A binder for this bacterial peptidyl-prolyl cis-trans isomerase faces a chemical problem of mixed surfaces. The site sets aromatic and aliphatic side chains beside charged groups and exposed loop backbone, and covering the oily parts risks stripping water from polar atoms without giving them new partners.

The target sequence is: MVIDPKKSYQATIKTDKGDIQLDLFAADTPKTVNNFVFLARDGFYNGLTFHRVINNFMAQGGDPNGDGRGGPGYRFEDETRGNSKQKHETGSLSMANAGPNTNGSQFFICHGPQPHLDGKHTVFGKVTSGQNVVNSLKNGDVMNEVIITES

The starting design, a 72-residue minibinder, is: LLRRAYRSPGGIDFGPLLDRYLRVVEREGPSPEADEIMSEVFRLSNRGSDPALDRLMEEVLAEARRIAARRQ

Predicted structure:
């Protein structure tokens, strides 16, 4: 584990349309945040795209293949049980999957509330700044860099 | 509205599911049944890139919002 769940973690996703800043829910979703932080610090997300953007729904990215089929070479369990943070709201950062316990590297950021996804995708963060950038993303927009801040 | 036969790269025909989604929304508005259908489409469609399906999902979601607005 590369994180301390008792510390605060933030991410900045840098795009040509601006920065997206997010809080990460390390205490509530430690495995998922650990995976995201590990991949981000490894440079895994740098240069990847938002390959699947559905207007007024969400922007999805983090696939090294850019076609929805890629991942980091492993899968891990959902962290969907528990608290009020497991709600898909505007700016929620959540894991994409292909069914239960199939989390890899792909994630999405909600354009607005998506309650039909609650309990089915791990919500592991939320936008604190740059929702306008999220809302402007289109297929093929690049994550130039994903920066982790620990405090 | 959803008259085209549609097949994703994985061989799943999402047209009938999306048609059923809209019929449930038309009948009941937003509901647990409608939510389950769209959740299933979202997860199943994540098994391969399909921009045409993504555009269809955008149209379906917009139509569902128009239906919900009419029901007030």
């Amino acid at each position: 584990m590369v994180i301390d769940p008792k510390k605060s973690y933030q991410a900045t996703i840098k795009t040509d349309k601006g920065d997206i800043q997010l809080d990460l829910f390390a205490a509530d979703t430690p495995k998922t945040v650990n995976n995201f932080v590990f991949l981000a610090r490894d440079g895994f997300y740098n240069g990847l795209t938002f390959h699947r953007v559905i207007n007024n729904f969400m922007a999805q990215g983090g696939d090294p293949n850019g076609d929805g089929r890629g991942g980091p070479g492993y899968r891990f369990e959902d962290e969907t049980r528990g608290n009020s943070k497991q709600k898909h709201e505007t700016g929620s950062l959540s894991m994409a999957n292909a069914g239960p316990n199939t989390n890899g590297s792909q994630f999405f950021i909600c354009h607005g509330p998506q309650p039909h996804l609650d309990g089915k995708h791990t919500v592991f963060g939320k936008v604190t700044s740059g929702q306008n950038v999220v809302n402007s993303l289109k297929n093929g927009d690049v994550m130039n860099e994903v920066i982790i801040t620990e405090s | 509205l959803l008259r085209r036969a549609y097949r994703s790269p994985g061989g799943i025909d999402f047209g009938p599911l999306l048609d059923r989604y809209l019929r449930v929304v038309e009948r009941e508005g937003p509901s647990p049944e409608a939510d389950e259908i769209m959740s299933e489409v979202f997860r199943l469609s994540n098994r391969g890139s399909d921009p045409a399906l993504d555009r269809l999902m955008e149209e379906v979601l917009a139509e569902a919002r128009r239906i919900a607005a009419r029901r007030q």

All structures and outcomes here are computed, with effects on binding inferred from the scoring of predicted complexes rather than measured.

Initially, the binder's second helix lays Phe42 against target Arg52, Phe57, Met58, Phe108, Leu117 and His121, while its third helix runs along target Ile54 to Phe57. Mutations always refer to the binder. Each variant is made from, and compared with, the reference: the best design so far.

We begin with S39E and R47Q, which together rank better than the start. In the second helix, Ser39 only rested against target Lys120; the longer Glu39 also reaches Leu117 and hydrogen-bonds to His121. Gln47, like the arginine before it, hardly meets the target. Glutamate's reach is a plausible cause, though untested alone. Both mutations enter the reference.

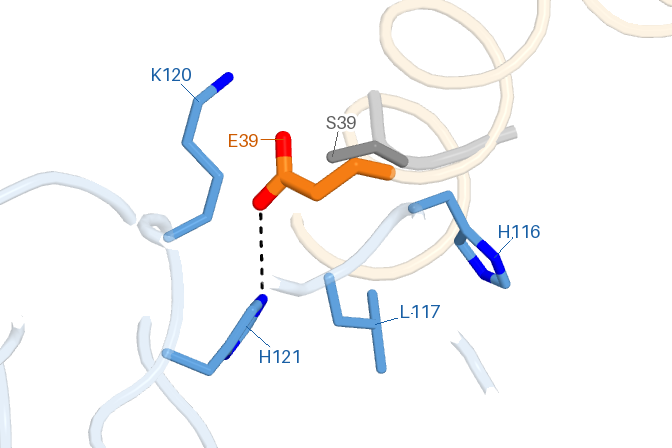
S39E near target Leu117, Lys120 and His121, with the old side chain gray, the new one orange and target residues blue. Dashes in these pictures mark polar contacts in a single prediction; the description keeps to bonds found in a majority of the models.

With R55Y and E58L in the third helix, the modelled interface deteriorates sharply. Arg55 had hydrogen-bonded to the backbone of target Val53, and Glu58 to target Asn55. No reliable pose emerges, perhaps because the more hydrophobic replacements serve these polar partners poorly.

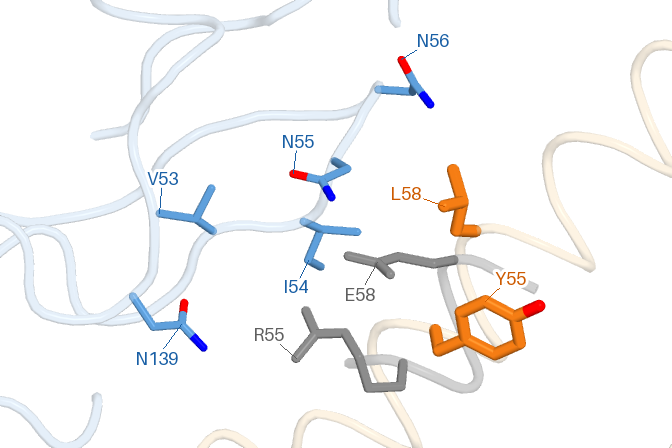
R55Y and E58L beside target Val53, Ile54 and Asn55.

The pair E39D and R65F is inferior by the score. Asp39 keeps the glutamate's hydrogen bond to target His121 and adds a salt bridge with Lys120, while Phe65 loses the arginine's faint contact with target Asn56. An added salt bridge evidently guarantees nothing.

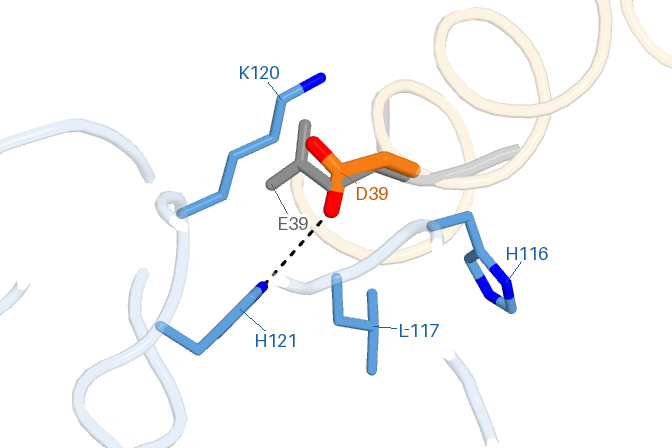
E39D among target Leu117, Lys120 and His121.

Combining D35E, S49Y and E58N gives a variant that ranks far worse. In the reference, Asp35 lies against target His116, the loop residue Ser49 pairs backbones with target Asp67, and Glu58 engages target Asn55. The variant cannot be placed with confidence, so the cause remains open.

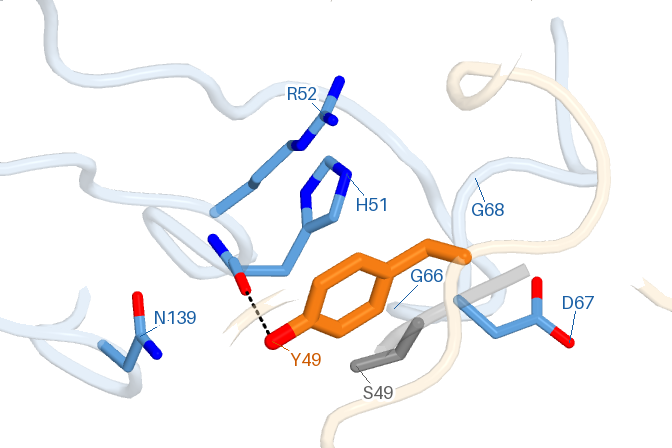
S49Y near target His51, Gly66 and Asp67.

E39P, D54P and E58R are far inferior by the score, and leave the binding geometry uncertain. Proline lacks a backbone NH and may disrupt both contacting helices. It also removes the carboxylates that met target His121 and Arg52.

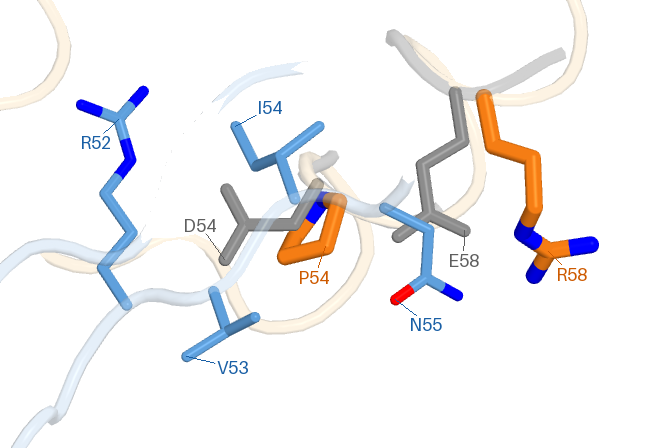
D54P and E58R laid onto the earlier design's pose, beside target Arg52, Ile54 and Asn55.

Under E39Y, R43Y and M57Q, the modelled interface deteriorates severely, with no dependable pose. Bulky rings replace flexible chains beside target His121 and Ala98, and a polar amide replaces the methionine against target Ile54. Crowding or lost hydrophobic contact could be responsible.

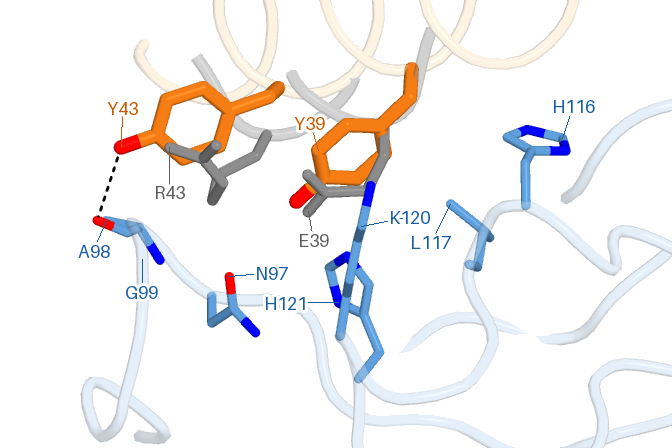
E39Y and R43Y with target Ala98, Lys120 and His121.

N46Q with G48V, at the end of the second helix, ranks about level with the reference. Gln46 keeps the asparagine's hydrogen bond to target Gln60 and adds one to the Asn97 backbone, but binder positions 48 and 49 lose their backbone bonds to target Asp67. Gain and loss may cancel, and the reference stands.

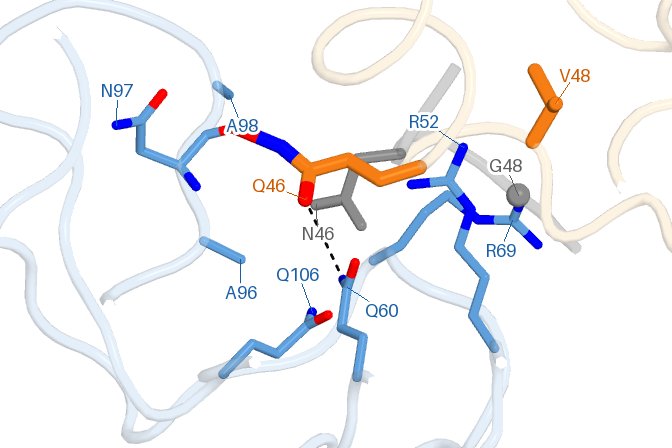
N46Q and G48V near target Gln60, Arg69 and Asn97.

Next come P9R, S49N and D54S, and the modelled interface improves. Position 9 makes no lasting target contact with either residue. Asn49 trades serine's backbone bond with target Asp67 for a bond to the His51 backbone, and binder Asn46 gains contacts with target His51 and Arg52. This network may outweigh the salt bridge to Arg52 that Ser54 gives up. All three mutations carry forward.

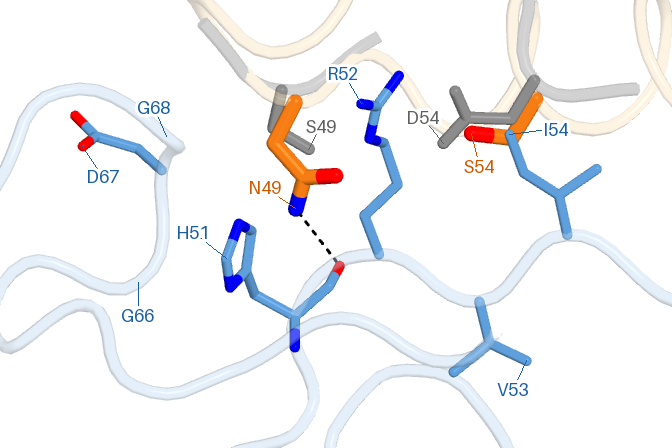
S49N and D54S with target His51, Arg52, Ile54 and Asp67.

The variant bearing E36Y, R43L and R65S ranks much worse and has no trustworthy pose. It strips charge from residues that formed a salt bridge with target Lys120, lay against Asn97 and Ala98, and bonded to the Asn56 backbone, respectively. These peripheral contacts may matter collectively.

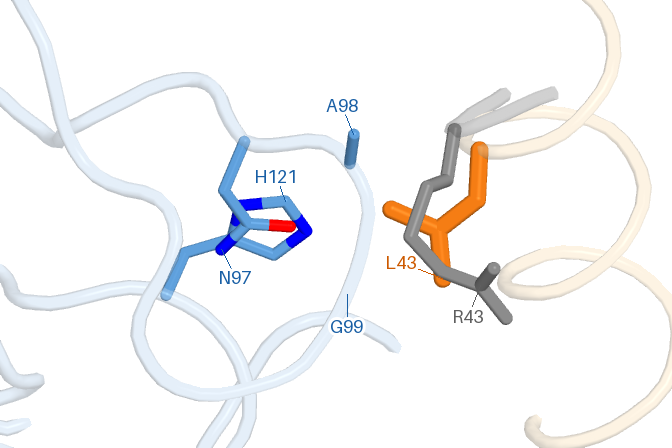
R43L beside target Asn97, Ala98 and Gly99.

D35Q with S54G is markedly inferior by the score. Gln35 touches target His116 as aspartate did, and Gly54 retains only a trace of serine's already slight contact. Binder Asn46, however, loses target His51, Arg52 and Gln106. Glycine may loosen the third helix, but the mutated residues' own contacts explain little.

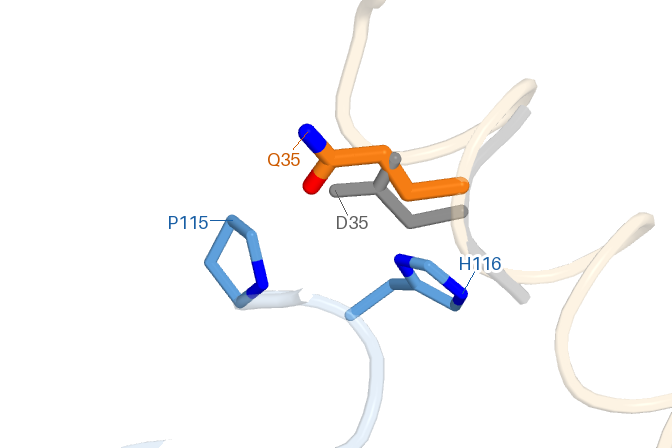
D35Q next to target Pro115 and His116.

On introducing E36Q, M38H and F42Y, the modelled interface deteriorates greatly, and the binder's placement becomes unreliable. The charge paired with target Lys120 disappears, a polar ring replaces methionine beside His116, and a hydroxyl is added to the ring that occupied the hydrophobic pocket. Each could carry a cost.

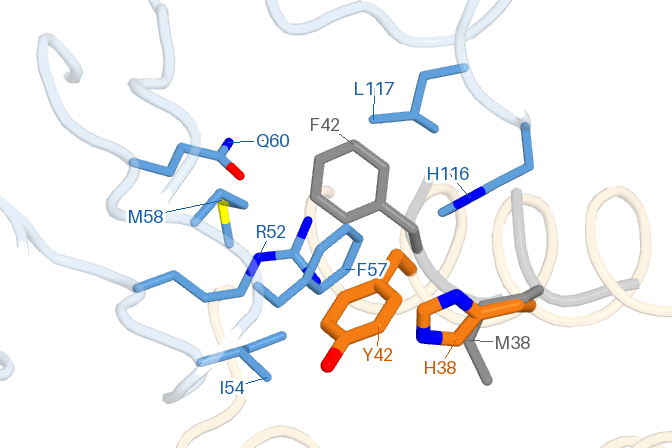
M38H and F42Y laid onto the earlier design's pose, near target Phe57, Met58 and His116.

N46S and Q47L rank far worse. Asn46 had hydrogen-bonded to target His51, Gln60, Gln106 and the Gly68 backbone, whereas Ser46 bonds only to the Asn97 backbone. Position 47 stays marginal, and binder Glu39 exchanges its bond to target His121 for a Lys120 salt bridge. Serine is probably too short to span the polar site.

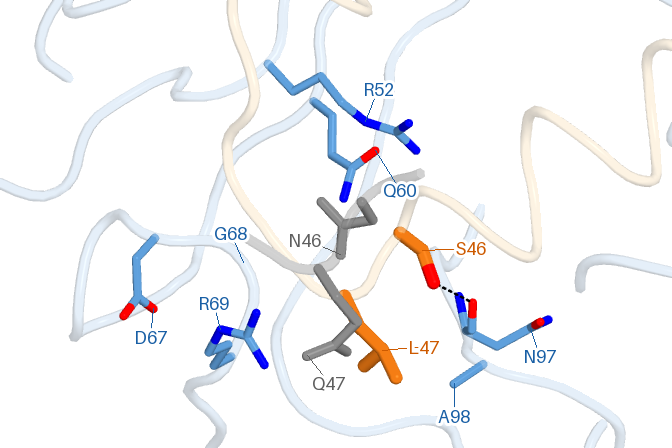
N46S and Q47L among target Gln60, Gly68, Arg69 and Asn97.

The set D35Q, F42L and N46T is heavily inferior by the score, yielding no credible pose. Besides neutralizing the residue next to target His116, it removes both the pocket's aromatic ring and the neighboring amide. Leucine and threonine presumably fill these spaces less well.

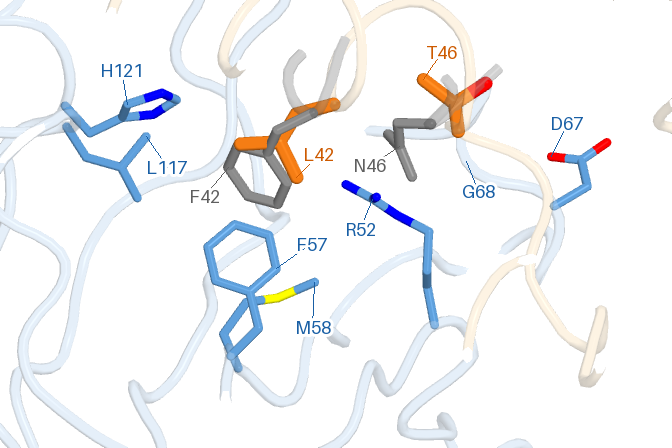
F42L and N46T with target Arg52, Phe57, Met58 and Gly68.

When N46Q returns alongside S54D, the variant ranks worse. Asp54 restores the salt bridge with target Arg52, but Gln46 keeps only Gln60 among the asparagine's hydrogen-bond partners, and binder Asn49 loses target His51. Glutamine may have been tolerated earlier because there was less of a network to disturb.

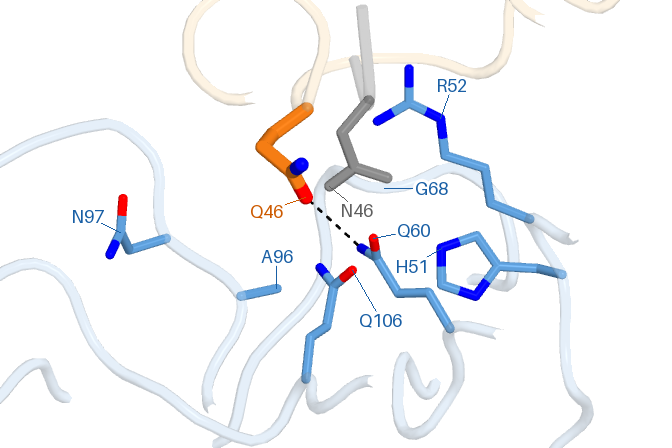
N46Q near target His51, Gln60, Asn97 and Gln106.

M38F, G48V and S54D together are superior by the score. Phe38 keeps methionine's contact with target His116 and extends to Phe57, plausibly enlarging the hydrophobic core. Asp54 again pairs with target Arg52, now with binder Asn46 in place. Val48 gives up its backbone bond to target Asp67 and Asn49 loses His51, while binder Gln47 and Arg65 gain bonds to target Arg69 and Gln114. Credit cannot be divided, and the whole set joins the reference.

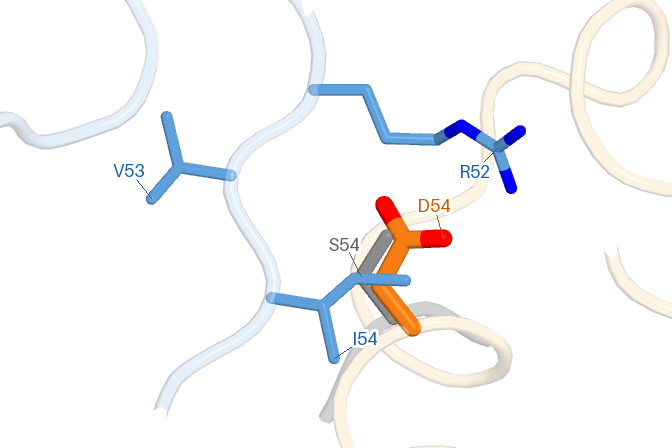
S54D beside target Arg52, Val53 and Ile54.

With N46G, E58R and L61F, the modelled interface deteriorates. Glycine forfeits the amide's hydrogen bonds, Arg58 touches target Asn55 without bonding to it, and Phe61 meets target Phe57 as leucine did. Binder Arg65 also loses target Asn56 and Gln114. The missing polar contacts are a likely explanation.

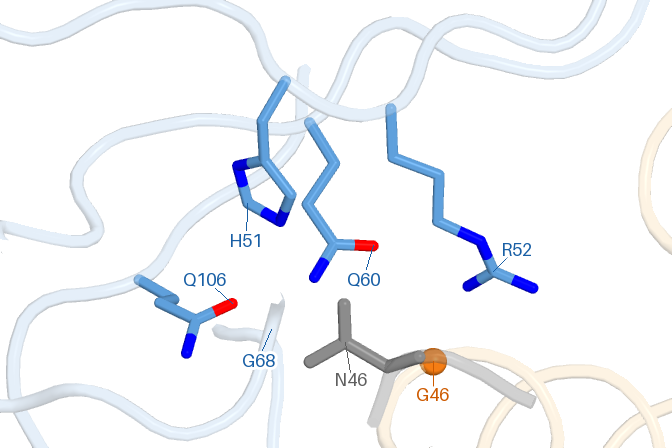
N46G with target His51, Gln60, Gly68 and Gln106.

F38L, E39K and F42Y rank far worse, and no convincing complex is predicted. They remove the ring beside target Phe57, put a positive charge near target Lys120, and add a hydroxyl at the pocket. Repulsion and poorer packing are both possible.

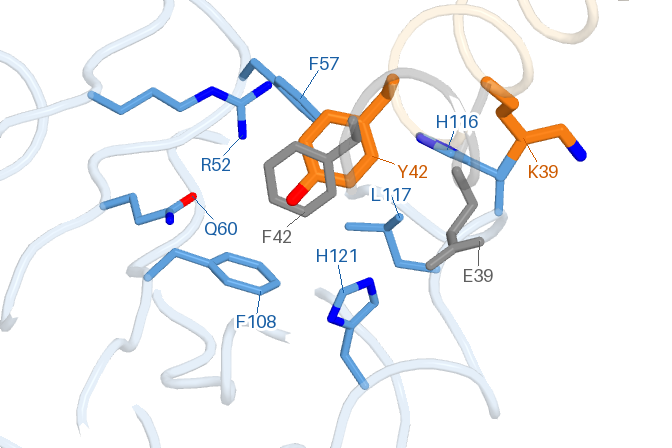
E39K and F42Y among target Phe57, Phe108, Leu117 and His121.

The combination F42Y, S45A and Q47F is greatly inferior by the score. Tyr42 hydrogen-bonds to target Gln60 but loses Phe108 and Leu117, suggesting that the hydroxyl shifts the ring in the pocket. Ala45 cannot supply serine's bond to target Arg52. Phe47 keeps its backbone bond to target Arg69, while binder Asn46 loses target His51 and Arg52.

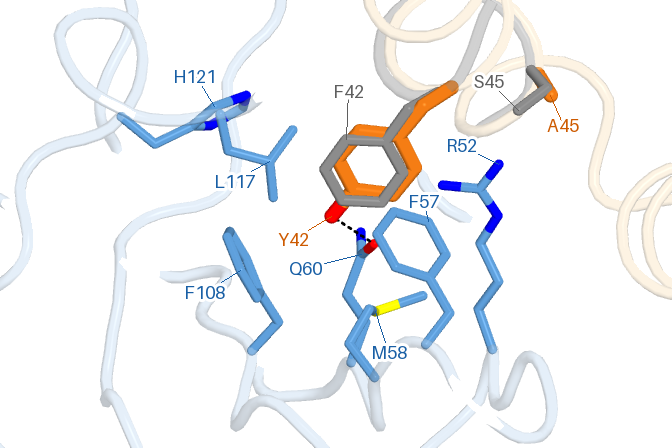
F42Y and S45A with target Arg52, Gln60, Phe108 and Leu117.

D35E with R43N makes the modelled interface deteriorate substantially. Glu35 still lies against target His116, and Asn43 replaces arginine's packing on target Asn97 and Ala98 with hydrogen bonds to Asn97 and His121. Yet binder Asn46 again loses target His51 and Arg52, so the new bonds may come at its expense.

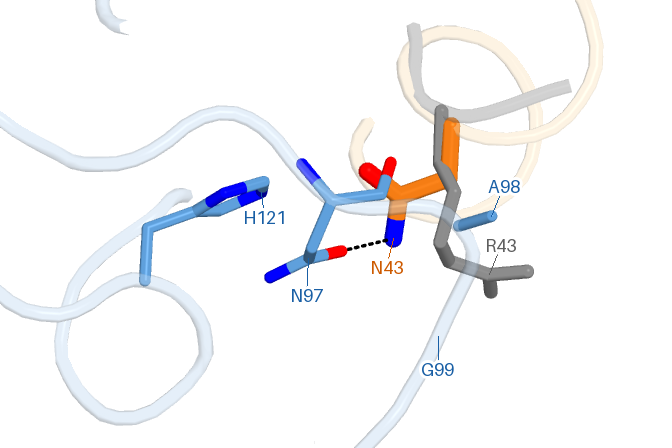
R43N near target Asn97, Ala98 and His121.

The best design is therefore the reference established by M38F, G48V and S54D. It ranks far better than the start, with a confidently predicted interface. It carries P9R, M38F, S39E, R47Q, G48V and S49N, position 54 having returned to aspartate.

Its sequence is: LLRRAYRSRGGIDFGPLLDRYLRVVEREGPSPEADEIFEEVFRLSNQVNDPALDRLMEEVLAEARRIAARRQ

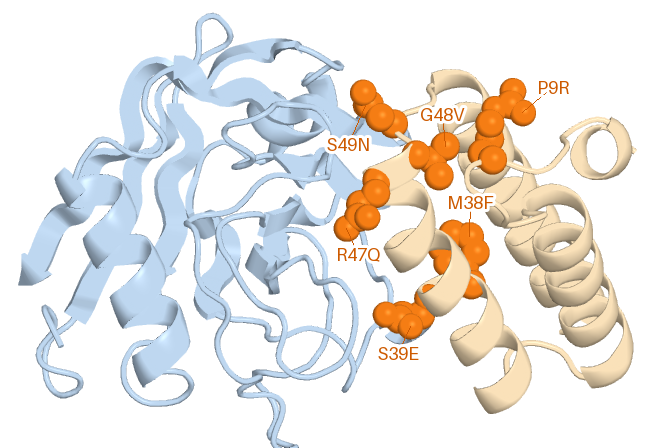
The final complex, with the target pale blue, the binder pale orange and side chains that differ from the start as orange spheres.

Because mutations always came in groups, lessons about single positions remain inferences. The predictions favor phenylalanine at binder position 42, filling the pocket of target Phe57, Met58, Phe108 and Leu117, with a second ring at 38 against Phe57 and His116. Around this core they favor well-fitted polar groups: asparagine at 46 for target His51, Gln60 and Gln106, glutamate at 39 for His121, and Ser45 and Asp54 for Arg52, although that salt bridge is not indispensable. The top-ranked design also retains Asp35, Arg43, Glu58 and Arg65 around the rim.

The predictions disfavor variants with tyrosine or leucine at 42, small residues at 46, proline in the contacting helices, or replacements of those charged rim residues. Above all, they discourage gaining a stray hydrogen bond at the cost of pocket packing or the network around the binder's Asn46.